Substitutions in a nanobody against a Flavobacteriales HTH domain-containing protein

The target, an HTH domain-containing protein from Flavobacteriales: MNISKIKHFIHLIEKERTGSPQESATKIGTSERSIYLYVKCIKKELKAPVRYSRFRKTYYFSEPGNLTWEWKKKR

The starting nanobody, numbered sequentially along its chain: QVQLVETGGGLVQPGGSLKLSCAASGSISSSYRLGWYRQAPGKQRELVATMFRGVPRYSEDSVKGRFTISRDNAKNTVYLQMNSLKPEDTAVYYCNAFDVRNEEADYWGQGTQVTVSS

Modelled complex:
């Protein structure tokens, strides 16, 4: 699983600009199947409430929360 | 039915501030997420901030450090305080009420123009 591509997909979800699964695949530079796998990872492993709205034609987060990818230095 | 009316847009110099207001008419249940979106010329509309059950969320860190979403339940009004404005914040800003339990219930205001230019 390409972490750079999943990060890109997450940023599009946060802005609600993913489009359909097929459009998401095109924007990310991956397959539609990979988009479904990213969604599964986001839900199951990252525990984030991603949903798809066909009326808005975008993935979005249905509940408040944040995903962070920064290594936080501890002293 | 929910109607949304935005006010507070305008022309401002870089580094300036604006406070947008969105007055809602109608009944908004706890399942509604209130939000601010923006659309710059030639670009797709994007989410800026949301308020859901009293919890704010921002679409990116650069916005979070400069923008604050708040709500006055007594006035049925949501606000977007925008500080340290940059030319790239130039857009039409839209208020949105979206029922996360009934995704067909999706209401938008007319938008208010924000222009950041010297």

Every structure and outcome here is a computed prediction, untested by experiment.

1. In CDR3 of the nanobody, Asp106 forms a salt bridge with the target's Arg56. What follows from changing aspartate 106 to glycine? Binding is predicted to weaken sharply, and no reliable bound arrangement emerges. Glycine removes the charge that pairs with Arg56 and makes the backbone more flexible, and either could be responsible. The starting design remains the incumbent, the best so far.

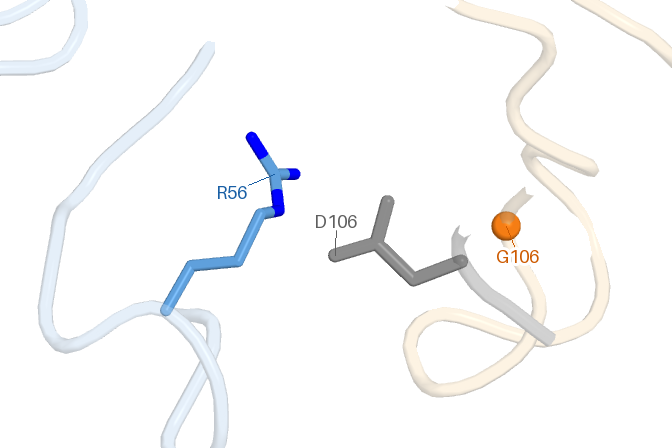
Aspartate 106 to glycine near the target's Arg56, with the old side chain gray, the new one orange and target residues blue. Each close-up shows one of several predicted models, with close polar atoms joined by dashes; the description keeps to bonds found in a majority of the models.

2. Arg33, in CDR1, pairs with the target's Glu16 but also lies near the like charge of its Arg56. How does arginine 33 to glutamine fare? The variant is predicted to bind far more weakly and cannot be placed with confidence. The salt bridge probably matters more than any repulsion that a neutral side chain would relieve.

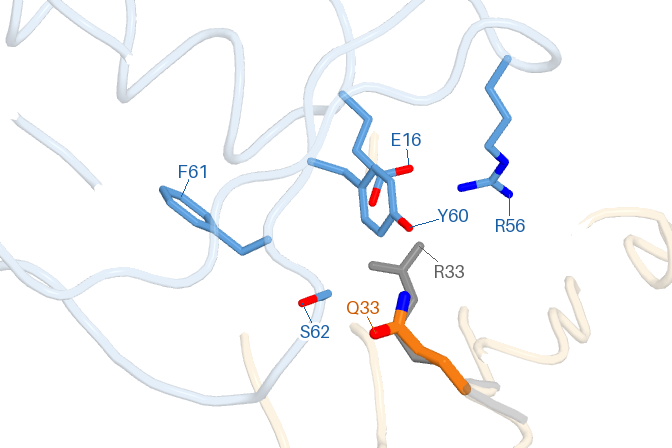
Arginine 33 to glutamine, laid onto the earlier design's pose, near target residues including Glu16 and Arg56.

3. In CDR2, Phe52 and Arg57 rest against the target's Pro64, and Arg57 also makes a salt bridge to Glu14 and a hydrogen bond to the Gly65 backbone. In CDR3, Glu104 lies against the target's Phe55. What comes of combining phenylalanine 52 to leucine, arginine 57 to phenylalanine and glutamate 104 to arginine? The set is predicted to strengthen binding and becomes the incumbent. Leu52 and Phe57 both cover Glu63 and Pro64, while Arg104 keeps the Phe55 contact. The nanobody's Arg53 now pairs with Glu63, and its Val100 gains a backbone hydrogen bond to Tyr60 and contact with Ser62, although some framework contacts with the target's Lys15, Glu16 and Arg17 disappear. A closer fit along the target's Tyr60 to Pro64 stretch may explain the gain, but no single substitution can be credited.

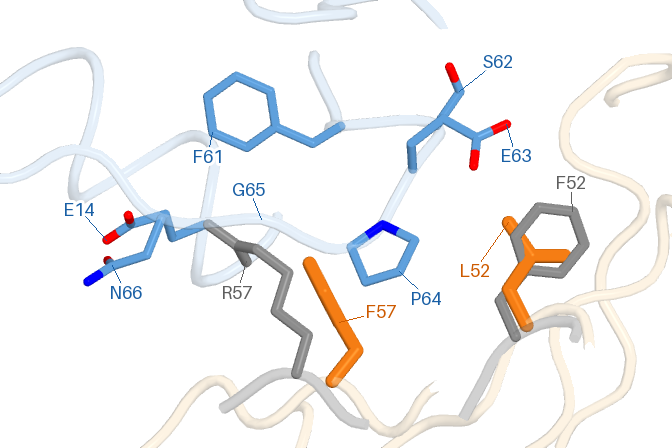
Arginine 57 to phenylalanine and phenylalanine 52 to leucine, near target residues including Glu14, Glu63 and Pro64.

4. The newly installed Arg104 leans on the target's Phe55. What does arginine 104 to tyrosine do? This substitution is predicted to weaken binding. Tyr104 still touches Phe55 and adds a hydrogen bond to the target's Arg54, but the nanobody's Glu103 loses its own contact with Phe55. The ring may disturb how this part of CDR3 sits.

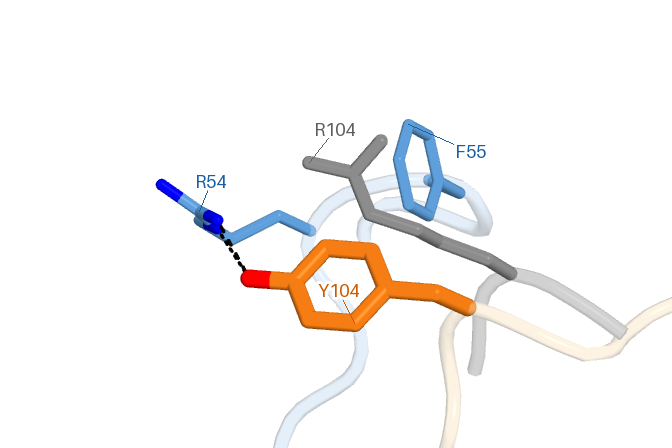
Arginine 104 to tyrosine beside the target's Arg54 and Phe55.

5. The nanobody's Phe57 covers the target's Glu63 and Pro64. What is the effect of phenylalanine 57 to threonine? The variant is predicted to bind more weakly. Thr57 reaches Pro64 but not Glu63, suggesting that the ring's broad surface is useful. Elsewhere, the nanobody's Gln44 and Tyr58 gain contacts, while its salt bridges to the target's Lys15 and Arg17 are lost.

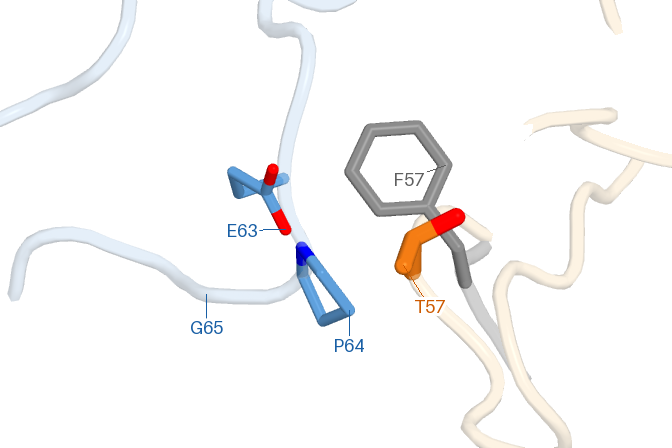
Phenylalanine 57 to threonine beside the target's Glu63, Pro64 and Gly65.

6. Next along CDR2, Tyr58 has no lasting contact with the target. Does tyrosine 58 to aspartate make a difference? It is predicted to strengthen binding, and the incumbent now carries Asp58. The aspartate only grazes the target's Gly65 and Asn66, but the neighboring Phe57 gains contact with the target's Phe61, so the benefit may come from how CDR2 settles. This is despite the nanobody's Glu60 losing its salt bridge to Lys15 and its Arg104 approaching the like-charged Arg54.

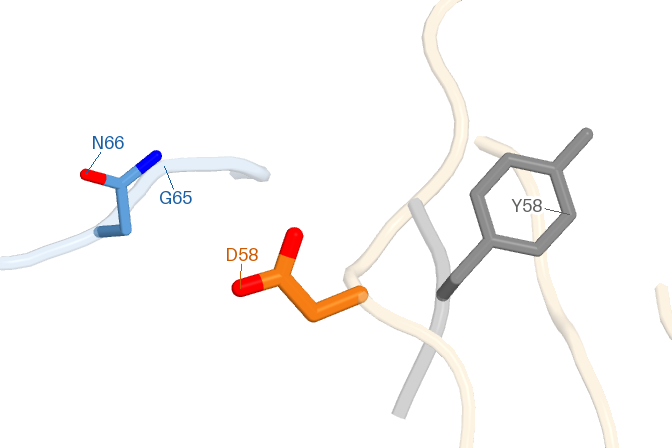
Tyrosine 58 to aspartate near the target's Gly65 and Asn66.

7. Ala105, in CDR3, makes no consistent contact with the target. What happens with alanine 105 to leucine? The variant is predicted to bind more tightly and takes over as the incumbent. Leu105 also stays clear of the target, but the nanobody's Arg101 gains a backbone hydrogen bond to the target's Arg51. The larger side chain may help shape CDR3 against that strand.

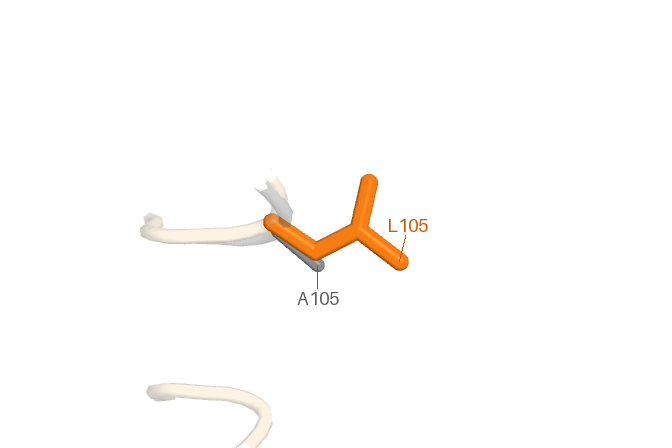
Alanine 105 to leucine, with no target residue close enough to be drawn.

8. Arg53, in CDR2, forms a salt bridge with the target's Glu63. Where does arginine 53 to serine lead? Predicted binding weakens. Ser53 has no stable target contact, and the nanobody's Leu52 also lets go of Glu63. The long, charged arginine probably helps hold CDR2 on this loop, and a salt bridge regained between framework Glu46 and the target's Arg17 does not compensate.

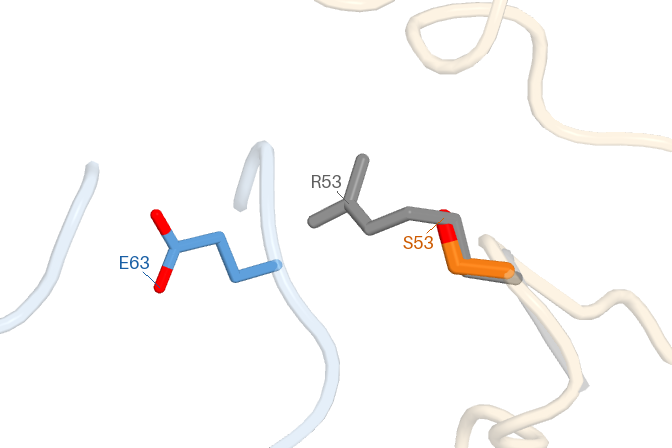
Arginine 53 to serine beside the target's Glu63.

9. In CDR2, Pro56 only brushes the target's Pro64. In CDR3, Asn96 hydrogen-bonds to the target's Arg56, and Val100 touches Ser62 while making backbone hydrogen bonds to Arg51 and Tyr60. How do proline 56 to tryptophan, asparagine 96 to glutamine and valine 100 to leucine fare together? The variant is predicted to bind much more weakly, with no dependable placement on the target. All three side chains grow, so crowding is plausible, but their effects cannot be separated.

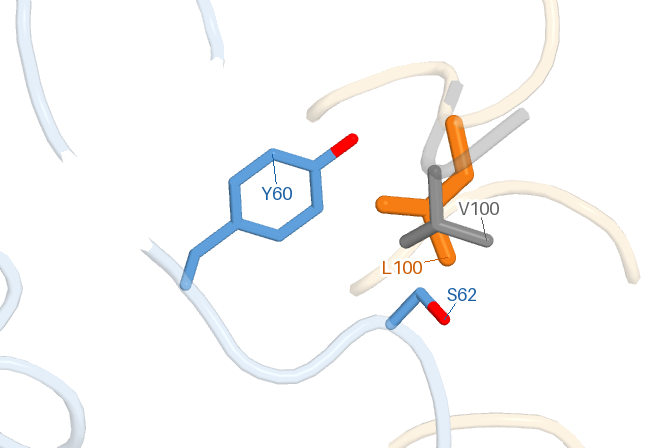
Valine 100 to leucine beside the target's Tyr60 and Ser62.

10. The nanobody's Leu52 touches the target's Glu63 and Pro64, its Arg53 pairs with Glu63, and its Phe98, in CDR3, lies against Arg56 and Tyr60. What results from leucine 52 to serine, arginine 53 to lysine and phenylalanine 98 to arginine? Together they are predicted to weaken binding greatly, and no convincing complex forms. Serine offers less nonpolar surface, lysine has a shorter reach, and Arg98 would put positive charge beside the target's Arg56. Any of these could contribute.

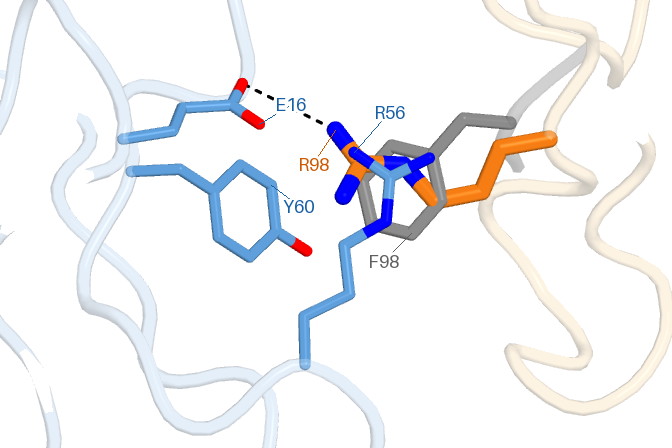
Phenylalanine 98 to arginine near the target's Glu16, Arg56 and Tyr60.

11. Glu103, in CDR3, now rests on the target's Ser53 and Phe55. What does glutamate 103 to glycine bring? Binding is predicted to be far weaker, and the nanobody's position becomes uncertain. Glycine likely gives up that packing and loosens the loop, besides removing a negative charge near an arginine-rich stretch of the target.

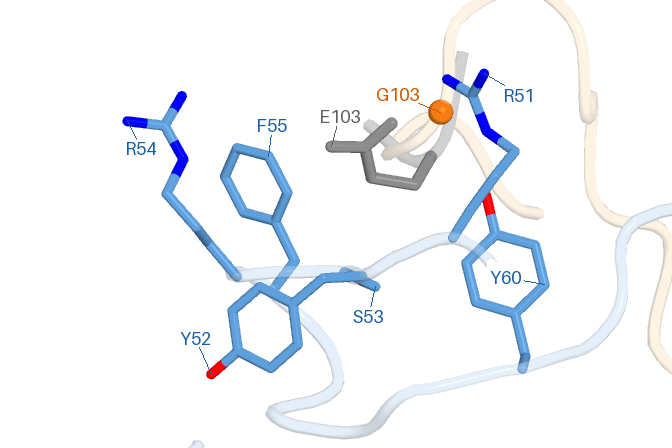
Glutamate 103 to glycine, laid onto the earlier design's pose, near target residues including Arg51, Ser53 and Phe55.

12. Leu34, in CDR1, has no persistent target contact, while Phe57 covers the target's Glu63 and Pro64 and Asp58 skims Gly65 and Asn66. What follows from leucine 34 to methionine, phenylalanine 57 to arginine and aspartate 58 to tyrosine, the latter two restoring starting residues? The combination is predicted to weaken binding greatly. Met34 and Tyr58 stay off the target. Arg57 recovers its contacts with Glu14 and Gly65 and still touches Pro64, and framework contacts with Lys15, Glu16 and Arg17 return. However, the nanobody's Leu52 loses Glu63, and its Val100 loses Tyr60 and Ser62. This looks like a slide back toward the starting fit, though the blame cannot be assigned to one substitution.

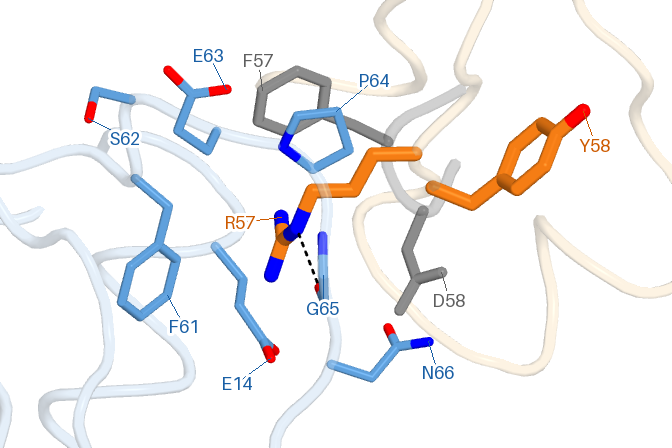
Phenylalanine 57 to arginine and aspartate 58 to tyrosine, near target residues including Glu14, Pro64 and Gly65.

13. The nanobody's Phe57 lies on the target's Glu63 and Pro64, its Phe98 on Arg56 and Tyr60, and its Arg104 on Phe55. How does it respond to phenylalanine 57 to isoleucine, phenylalanine 98 to glutamine and arginine 104 to asparagine? It is predicted to bind far more weakly, without a trustworthy bound structure. Packing surface probably shrinks at all three sites, and this round cannot show which matters most.

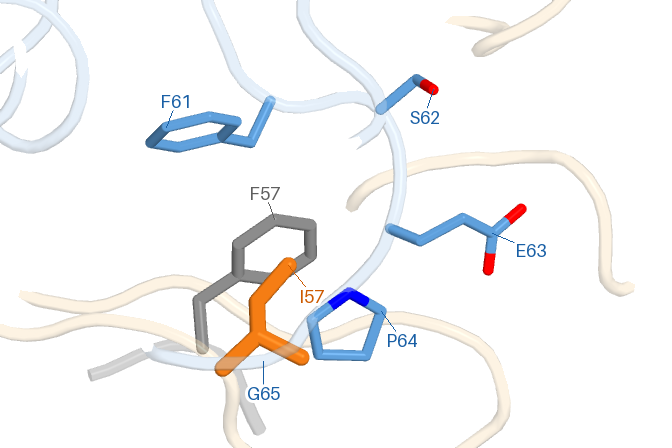
Phenylalanine 57 to isoleucine, laid onto the earlier design's pose, near target residues including Glu63 and Pro64.

14. With the nanobody's Arg104 still against the target's Phe55, what does arginine 104 to phenylalanine do? The substitution is predicted to weaken binding. Phe104 makes no sustained target contact, and the neighboring Glu103 again loses Phe55, as it does with tyrosine. Arginine's flexible, charged side chain seems to support this part of CDR3 better than either ring.

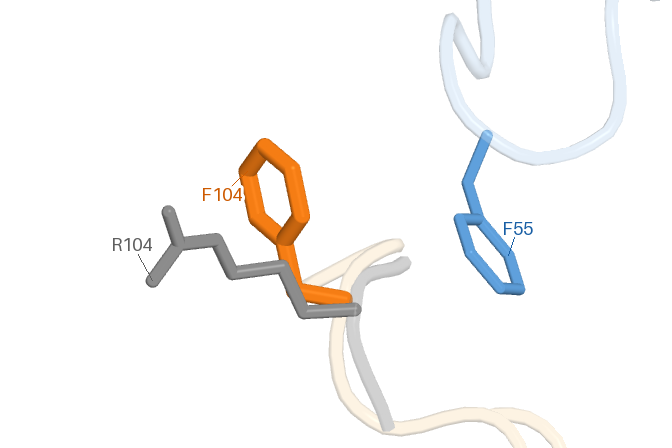
Arginine 104 to phenylalanine beside the target's Phe55.

15. Back in CDR2, where Phe57 meets the target's Glu63 and Pro64, what comes of phenylalanine 57 to glycine? The variant is predicted to bind more weakly. Gly57 retains only a glancing contact with Pro64, which fits the idea that the ring supplies useful packing.

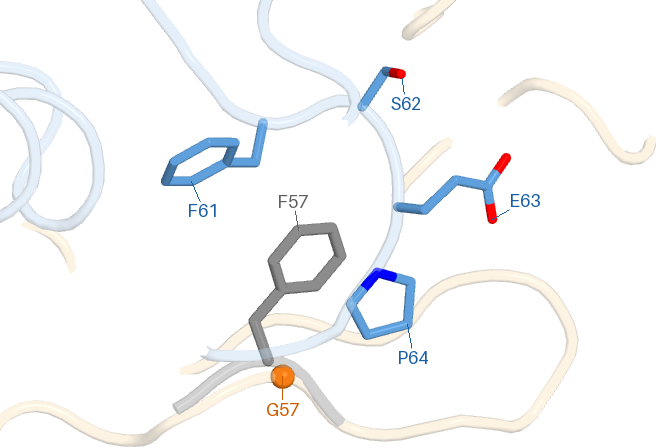
Phenylalanine 57 to glycine near target residues including Glu63 and Pro64.

16. Starting again from Phe57 on the target's Glu63 and Pro64, how does phenylalanine 57 to arginine fare alone? It is predicted to weaken binding, though less than the combination in round 12. Arg57 forms a salt bridge with the target's Glu14 but gives up both packing contacts. In this background, covering the loop appears to be worth more than the charge pair.

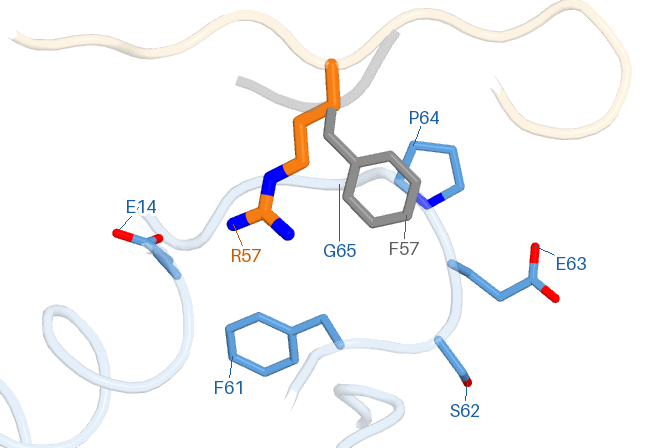
Phenylalanine 57 to arginine near target residues including Glu14, Glu63 and Pro64.

17. At the same contact with the target's Glu63 and Pro64, what does phenylalanine 57 to isoleucine do by itself? Binding is predicted to weaken sharply. Ile57 touches Pro64 but misses Glu63, and the nanobody's Asp61 gains a salt bridge to the target's Lys15. Nonpolar character alone seems insufficient, although the contacts do not explain why isoleucine fares worse than glycine.

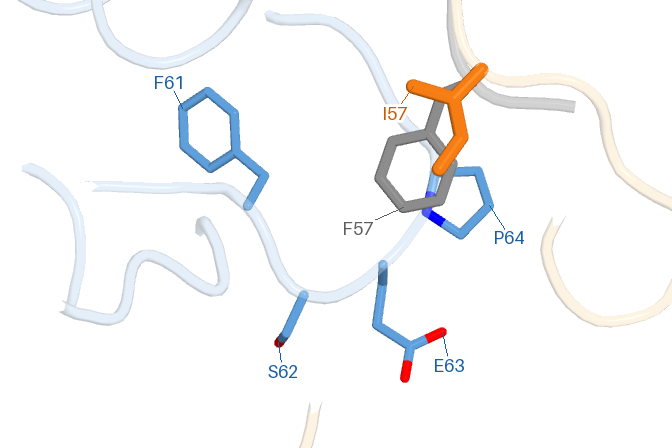
Phenylalanine 57 to isoleucine near target residues including Glu63 and Pro64.

The best design overall is the incumbent from round 7, carrying Leu52, Phe57, Asp58, Arg104 and Leu105. It is predicted to bind far more tightly than the starting nanobody, with moderate confidence in the modelled interface.

Its sequence: QVQLVETGGGLVQPGGSLKLSCAASGSISSSYRLGWYRQAPGKQRELVATMLRGVPFDSEDSVKGRFTISRDNAKNTVYLQMNSLKPEDTAVYYCNAFDVRNERLDYWGQGTQVTVSS

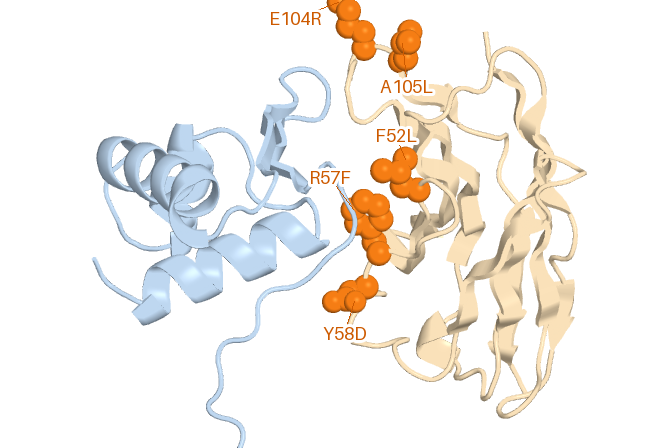
The whole final complex, with the target pale blue, the nanobody pale orange and side chains that differ from the start as orange spheres.

The predictions favor a binder that meets the target's Arg56 and Glu16 with opposite charges, supplied by Asp106 and Arg33. The nanobody's Tyr37, Asn96 and Phe98 also surround Arg56, though none is tested alone. On the target's Glu63 and Pro64, the favored arrangement is a flat aromatic ring at nanobody position 57 and an arginine at 53, with Leu52 packing alongside.

In CDR3, the favored design makes backbone hydrogen bonds from Val100 and Arg101 to the target's strands and places the long side chains of Glu103 and Arg104 against the target's Phe55. Asp58 and Leu105 appear to help indirectly. The predictions argue against glycine at 103 or 106, glutamine at 33, serine at 53, tyrosine or phenylalanine at 104, and small, branched or positively charged replacements for Phe57, even when these bring a new salt bridge.